# Side-chain edits to an antibody Fv against a bacterial pyridoxamine 5'-phosphate oxidase domain protein

A surface that mixes exposed hydrocarbon with charge asks a binder to shield the former from water without leaving the latter buried and unpaired. The site considered here, on a bacterial pyridoxamine 5'-phosphate oxidase N-terminal domain-containing protein, poses this problem: methionine, leucine and phenylalanine side chains lie among acidic and basic ones. All structures and effects on binding described below are computed estimates, and none has been tested by experiment.

Target sequence: MNLKDYFENNKGRGILATADKEGKVDVAVFSRPHIMDEETIAFIMPDRLTHHNLQSNNHAAYLFMEDGPEYKGVRLFLSKFREEKDTELLHSIRRRRYSSKEETEEEPRFLVFFKVDKILPLIGAGDK

Starting Fv: VH: QVELVQSGAEVKKPGESLKISCKGSGYDFWSYAMGWVRQAPGKGLEWMGIILLSFDFIRYSPSFQGQVTISADKSISTAYLQWSSLKASDTAMYYCARYRYLAKSFNLDYWGQGTLVTVSS VL: DIALTQPASVSGSPGQSITISCTGTSSDVEYINYISWYQQHPGKAPKLMIYEVSKRLSGVSNRFSGSKSGNTASLTISGLQAEDEADYYCSSFIFKDIIEVFGGGTKLTVL

A model of the two together, with the target as the first chain:
């Protein structure tokens, strides 16, 4: 599947699932990922529970549900391998959303990188 | 097969403009970043900058900021390197190369054949 | 800023082992963890050989190995062969600044 084309051509809502080191799970609403290459994606996230969980457990899952009456979408199974704070790329993305006179920088943000381990349809048997 | 094919050699005079190209094929051009690397005759590799196509983001080496323009045309899977006014010191081989994550590192895994630019008075 | 220093040249005889060093500044060793090595034969484009210090790209001979210690990465070529004669560059991508840093390059001569 070409993730760049998929997320460019489909509207919907996404949820990122994470867990702590003991497997206690959490979910949060996340917009579409940024594509680094065909196997690598990134999310921008604040320093909250999602980011906290990823400090001790690198595994995540992203569920994306397409708009419309049918249950269409994807599930991405992810492994965090790197993150960056205050990178030039992060500043550029935020600048494009606001003018140069923006009111920001209060809450730290992270650009968190994941390998895409597996892709499944939103609805489906998966591997069993 | 991943392939990067660059435009042919150029012979120019100081003050002239130039736009060279790098066409990617055999992969999803839009999902990858493209780097530009200069090599003056008999010299080492110098990083010029990167375009992250999926982010619409361009970053230049401080040494080249304001001296070149990196761009792309997504409809024909082509990246560009452009000068508004060439100098004799721009005489070099220019490579495009594709970035990819391999494990935890971000690397130039495929390179174009190079475009030789000669600027002489 | 970050710089990578390589010896200008190294030489060895066929069958020997040689090592090319790539030394960063002592102030930040994190970028050494992401060192890549490129081989460039005369008139050819560079070719990625090693990534993430020691990982070989598929199809690269196991005669090529990478390692690090402190702020220095090393490329070792064992069983030196005539076709190993080339220029070798280390590099690291600094994602915080979104820049690539190349070493100055090392010319390997096979005697």
């Amino acid at each position: 599947m070409n993730l760049k084309d998929y997320f460019e051509n489909n509207k919907g809502r996404g949820i990122l699932a994470t867990a702590d080191k003991e497997g206690k799970v959490d979910v949060a609403v996340f917009s579409r990922p940024h594509i680094m290459d065909e196997e690598t994606i990134a999310f921008i996230m604040p320093d909250r529970l999602t980011h906290h969980n990823l400090q001790s457990n690198n595994h995540a899952a992203y569920l994306f549900m397409e708009d419309g009456p049918e249950y269409k979408g994807v599930r991405l199974f992810l492994s965090k391998f790197r993150e960056e704070k205050d990178t030039e790329l992060l500043h550029s993305i935020r600048r494009r959303r606001y003018s140069s006179k923006e009111e920001t920088e209060e809450e730290p943000r992270f650009l968190v990188f994941f390998k895409v381990d597996k892709i499944l349809p939103l609805i489906g048997a998966g591997d069993k | 097969q991943v392939e990067l094919v660059q435009s042919g050699a150029e012979v120019k005079k100081p003050g002239e403009s130039l736009k060279i190209s790098c066409k990617g094929s055999g992969y999803d051009f839009w999902s990858y970043a493209m780097g530009w690397v200069r090599q003056a005759p008999g010299k080492g590799l110098e990083w010029m900058g990167i375009i992250l196509l999926s982010f619409d983001f361009i970053r230049y080496s401080p040494s080249f900021q304001g001296q070149v323009t990196i761009s792309a045309d997504k409809s024909i899977s082509t990246a560009y390197l452009q000068w508004s006014s060439l100098k004799a010191s721009d005489t070099a081989m220019y490579y495009c190369a594709r970035y990819r994550y391999l494990a935890k590192s971000f690397n130039l895994d495929y390179w174009g054949q190079g475009t030789l630019v000669t600027v002489s008075s | 800023d970050i710089a990578l220093t390589q010896p200008a040249s190294v030489s060895g005889s066929p069958g020997q082992s040689i090592t090319i060093s790539c030394t960063g500044t002592s102030s930040d060793v994190e970028y050494i963890n992401y060192i890549s090595w490129y081989q460039q034969h005369p008139g050819k484009a560079p070719k990625l050989m090693i990534y993430e210090v020691s990982k070989r790209l598929s199809g690269v001979s196991n005669r090529f190995s990478g390692s690090k210690s402190g702020n220095t990465a090393s490329l070792t070529i064992s069983g030196l062969q005539a076709e190993d004669e080339a220029d070798y560059y280390c590099s690291s991508f600094i994602f915080k600044d979104i820049i690539e840093v190349f070493g100055g390059g090392t010319k390997l001569t096979v005697l």

Numbering is sequential along each chain and follows no antibody scheme. Binder residues are marked heavy or light, and unmarked residues belong to the target. Each round edits the parent, the best design so far.

## Heavy aspartate 28 to serine

Changing heavy aspartate 28 to serine makes predicted binding much stronger. In CDR-H1, the aspartate lies close to the like charges of Asp5 and Glu38. Serine gives up some packing but keeps the hydrogen bond to Asn2 and the backbone bond to Glu38, so the gain probably reflects relief of repulsion. This variant becomes the parent.

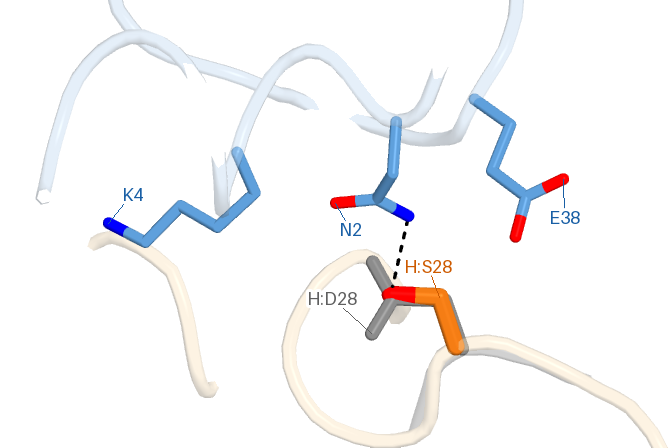
Heavy aspartate 28 (gray) to serine (orange), with target Asn2, Lys4 and Glu38 in blue. Here and below, any dashes link polar atoms that lie close in one sampled model; a bond that most other predictions lack is treated as absent in the text.

## Heavy phenylalanine 57 to asparagine

The calculation disfavors heavy phenylalanine 57 to asparagine. The CDR-H2 ring rests against Glu88, Leu89 and Ser92 on a target helix, whereas asparagine only grazes Ser92. A short amide appears unable to replace that broad nonpolar cover, and phenylalanine stays.

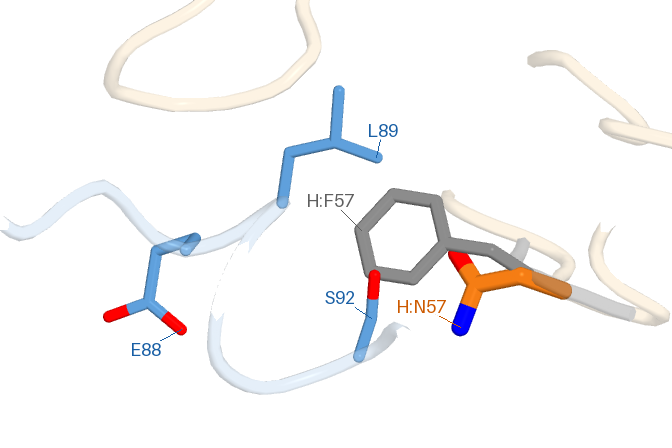
Heavy phenylalanine 57 to asparagine, with target Glu88, Leu89 and Ser92.

## Heavy leucine 52 to serine

Heavy leucine 52 to serine is far inferior by the score and is dropped. This CDR-H2 leucine makes only marginal contact with Met36 and Leu89, and the serine variant cannot be modelled reliably. The contacts do not explain so large a loss, although leucine may help support the loop.

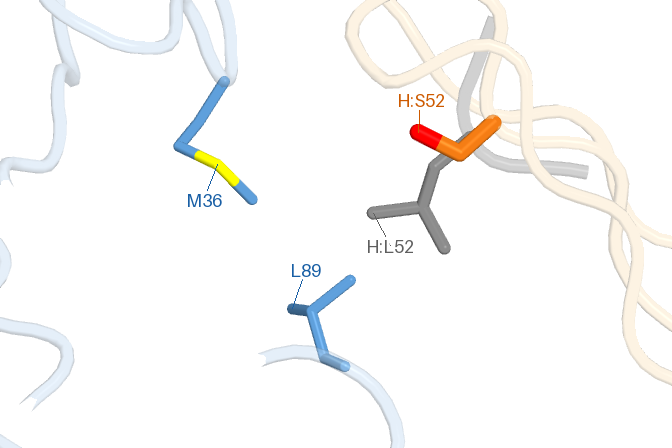
Heavy leucine 52 to serine, with target Met36 and Leu89.

## Heavy arginine 100 to lysine

Heavy arginine 100 to lysine is predicted to improve binding. Either residue forms a salt bridge from CDR-H3 to Glu39, and elsewhere the backbone of heavy Asp56 gains a hydrogen bond to Arg96. The compact ammonium group may fit better than guanidinium, though the shared contact leaves this uncertain. Lysine is carried forward.

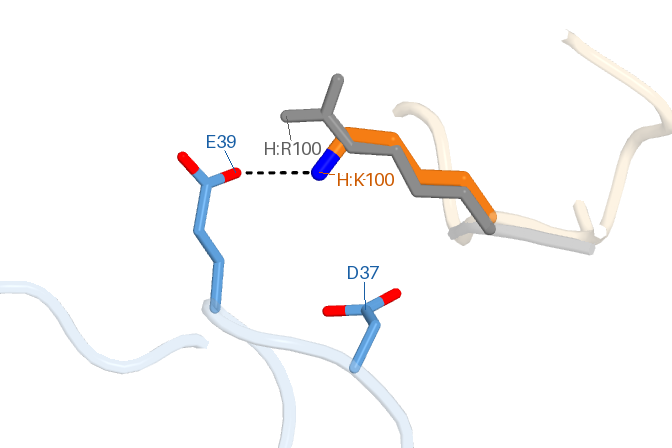
Heavy arginine 100 to lysine, with target Asp37 and Glu39.

## Heavy aspartate 56 to phenylalanine

With heavy aspartate 56 to phenylalanine, the modelled interaction gets much weaker. The backbone hydrogen bond from this CDR-H2 position to Arg96 disappears, and the ring scarcely reaches the arginine. Losing a negative charge near that basic residue may add to the cost. The parent keeps aspartate.

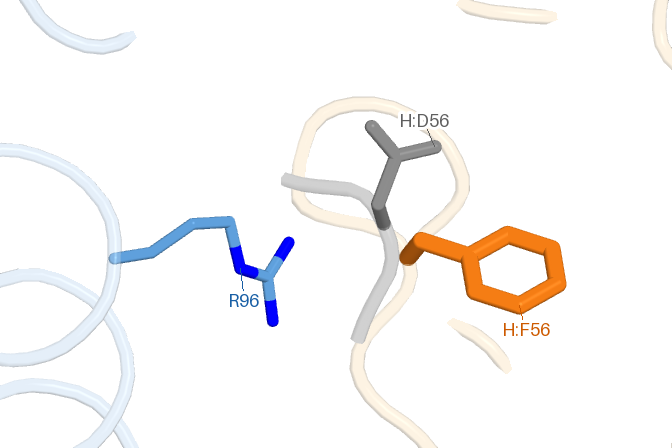
Heavy aspartate 56 to phenylalanine, with target Arg96.

## Heavy serine 54 to aspartate

Predicted binding is weaker after editing heavy serine 54 to aspartate. In CDR-H2, serine sits against Lys4 and Ile35, hydrogen bonding to the lysine and to the Ile35 backbone. Aspartate trades the hydrogen bonds to Lys4 for a salt bridge, while backbone bonds from heavy Asp56 to Arg96 and heavy Lys104 to Arg82 are lost. The ion pair may not repay the cost of desolvating a carboxylate, and the edit is discarded.

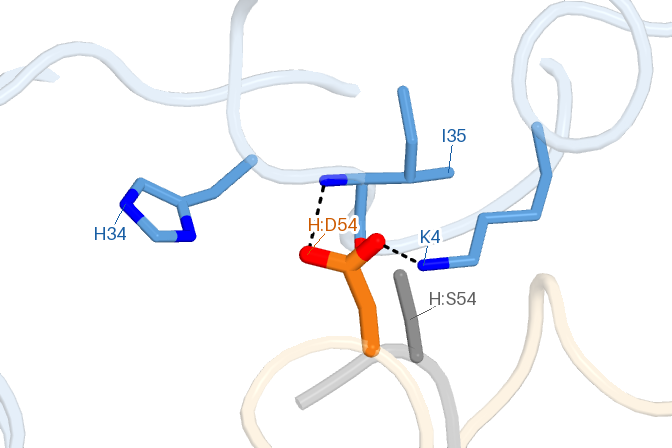
Heavy serine 54 to aspartate, with target Lys4, His34 and Ile35.

## Heavy tyrosine 101 to phenylalanine

Heavy tyrosine 101 to phenylalanine is favored by the calculation. The CDR-H3 ring still lies on Met36, Thr40 and Phe81, with its backbone bonded to Asp37. It loses a hydrogen bond to Lys115 but now reaches Phe113. Removing the hydroxyl plausibly lets it settle onto these largely nonpolar strand residues, and the edit joins the parent.

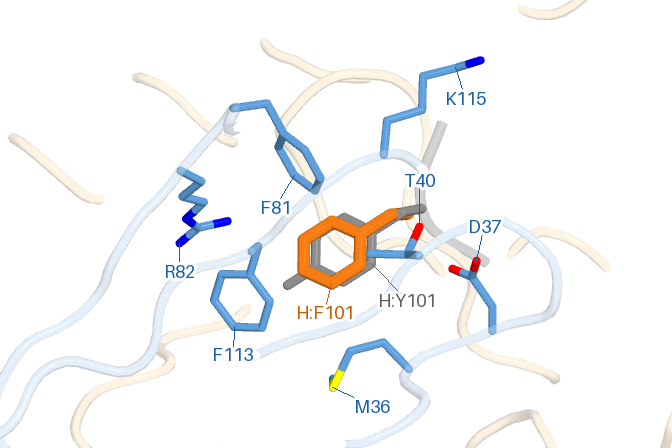
Heavy tyrosine 101 to phenylalanine, with target residues including Met36, Thr40, Phe81, Phe113 and Lys115.

## Heavy serine 54 to tyrosine

Heavy serine 54 to tyrosine is predicted to impair binding severely. Tyrosine adds contact with His34 and bonds to the Pro33 backbone, but forfeits the hydrogen bonds to Lys4 and Ile35. The ring seems too large for the close polar fit of serine, which remains.

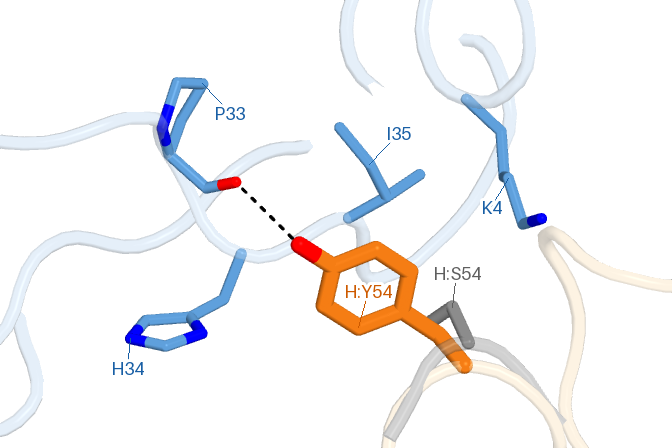
Heavy serine 54 to tyrosine, with target Lys4, Pro33, His34 and Ile35.

## Heavy alanine 33 to valine

Heavy alanine 33 to valine leaves predicted binding about the same. Both residues merely brush Met36 from CDR-H1, so the added methyl groups apparently find little to cover. Contacts elsewhere are both gained and lost, and the parent is retained.

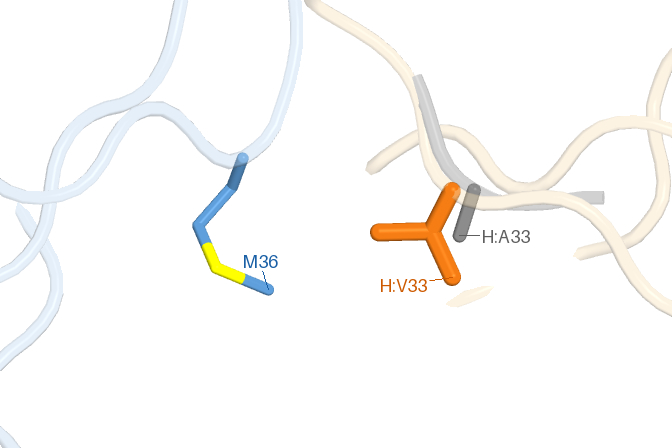
Heavy alanine 33 to valine, with target Met36.

## Light phenylalanine 95 to tyrosine

In this round, light phenylalanine 95 to tyrosine is inferior by the score. The CDR-L3 ring stays against Arg82 and Glu84 but leaves Phe113. Heavy Phe106 also parts from Met36, and heavy Lys104 loses its backbone bond to Arg82. The hydroxyl may displace the ring and disturb its neighbors, and the edit is not kept.

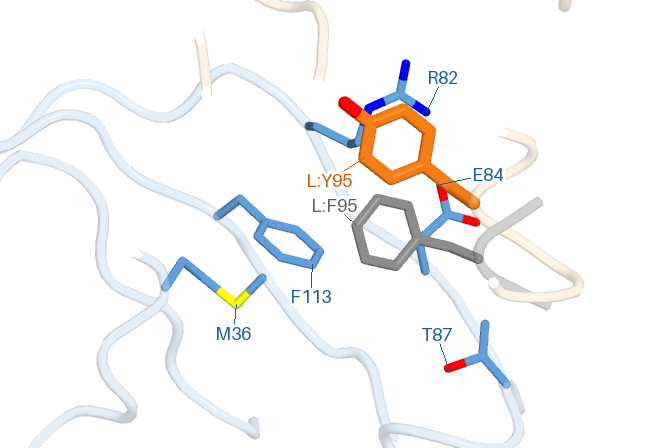
Light phenylalanine 95 to tyrosine, with target residues including Arg82, Glu84 and Phe113.

## Heavy serine 28 to histidine

The calculation is essentially indifferent to heavy serine 28 to histidine. Histidine preserves the bonds to Asn2 and Glu38, adds hydrogen bonding to Asp5, and extends the packing to Asn2, Lys4 and Asp5. The cost of ordering and desolvating a larger side chain may cancel these gains. Serine stays in the parent.

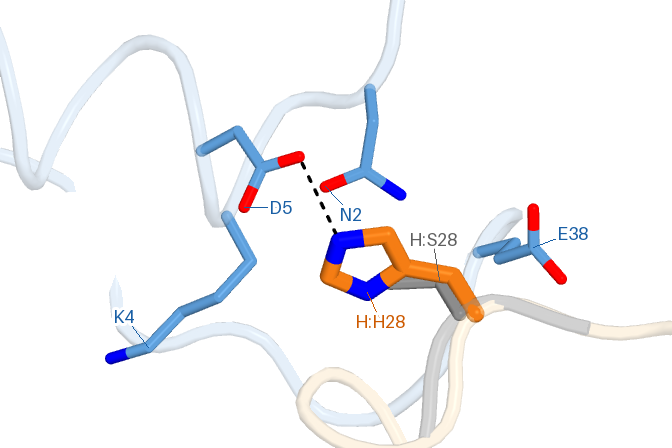
Heavy serine 28 to histidine, with target Asn2, Lys4, Asp5 and Glu38.

## Heavy serine 54 to tryptophan

Heavy serine 54 to tryptophan is strongly disfavored by the calculation and is set aside. Tryptophan keeps the backbone bond to Lys4 and reaches Met36, but loses the bond to the Ile35 backbone. Heavy Phe57 separates from Leu89 and heavy Phe106 from Met36, which suggests, as with tyrosine, that bulk fits poorly here.

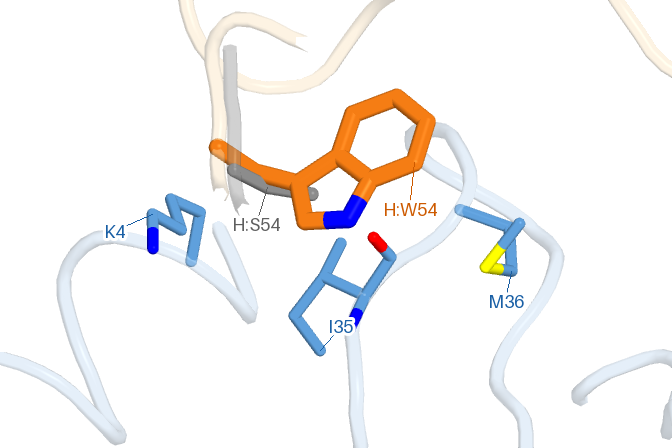
Heavy serine 54 to tryptophan, with target Lys4, Ile35 and Met36.

## Heavy tyrosine 27 to arginine

Heavy tyrosine 27 to arginine is roughly level with the parent by the score and is not adopted. Neither side chain does more than skim Glu38, and no salt bridge forms. Within CDR-H1, heavy Tyr32 gains packing while heavy Ser28 and heavy Ser31 lose backbone bonds, changes that may offset each other.

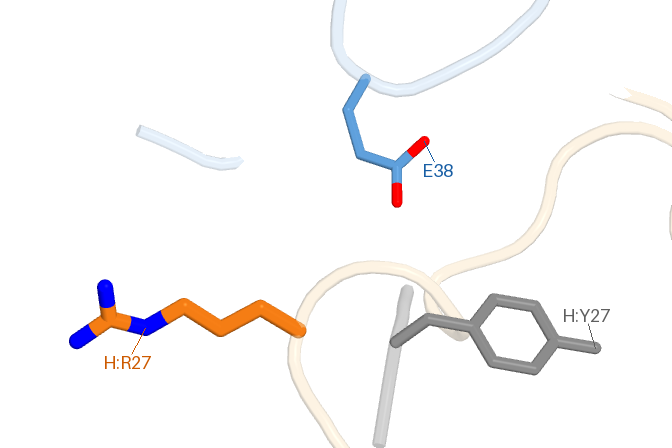
Heavy tyrosine 27 to arginine, with target Glu38.

## Heavy serine 54 to proline

On changing heavy serine 54 to proline, the modelled interaction gets weaker. Proline remains against Lys4 and Ile35 and keeps the backbone bond to Lys4, but has no hydroxyl to offer the Ile35 backbone. Small size alone therefore seems insufficient, and serine is retained.

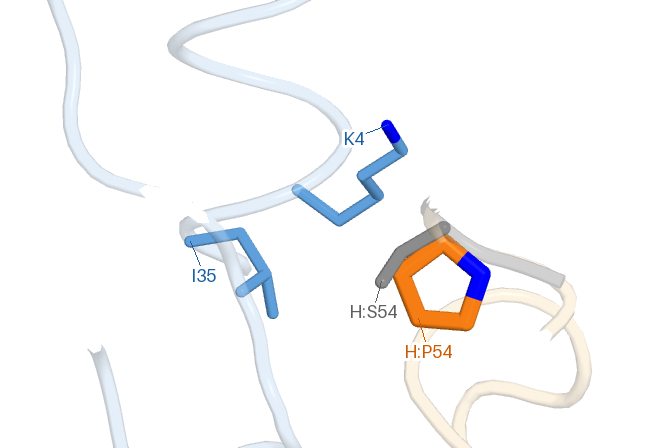
Heavy serine 54 to proline, with target Lys4 and Ile35.

## The resulting design and the preferences of the site

The best design of the series combines heavy aspartate 28 to serine, heavy arginine 100 to lysine and heavy tyrosine 101 to phenylalanine. Its predicted binding is much stronger than that of the starting Fv, and its interface is modelled with confidence.

Final sequence: VH: QVELVQSGAEVKKPGESLKISCKGSGYSFWSYAMGWVRQAPGKGLEWMGIILLSFDFIRYSPSFQGQVTISADKSISTAYLQWSSLKASDTAMYYCARYKFLAKSFNLDYWGQGTLVTVSS VL: DIALTQPASVSGSPGQSITISCTGTSSDVEYINYISWYQQHPGKAPKLMIYEVSKRLSGVSNRFSGSKSGNTASLTISGLQAEDEADYYCSSFIFKDIIEVFGGGTKLTVL

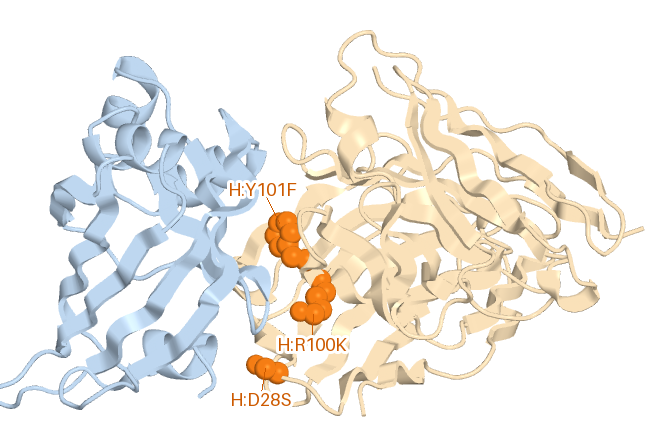
The final complex, with the target pale blue, the binder pale orange and the side chains that differ from the start as orange spheres.

The predictions favor nonpolar cover for the site's hydrophobic residues. Phenylalanine is preferred to tyrosine at heavy 101, over Met36, Phe81 and Phe113, and at light 95, beside Phe113. Near Leu89, heavy Leu52 and heavy Phe57 are preferred to the small polar replacements tried.

Around this patch, the calculation favors a neutral hydrogen-bonding residue at heavy 28, lysine at heavy 100 opposite Glu39, and aspartate at heavy 56 near Arg96. At heavy 54, small, uncharged serine bonded to the Ile35 backbone outranks every alternative tried, whereas the edits at heavy 27 and 33 make little difference. The predictions argue against negative charge beside Asp5 and Glu38, hydroxyls on the rings that meet Phe113, and aromatic bulk at heavy 54 or 56.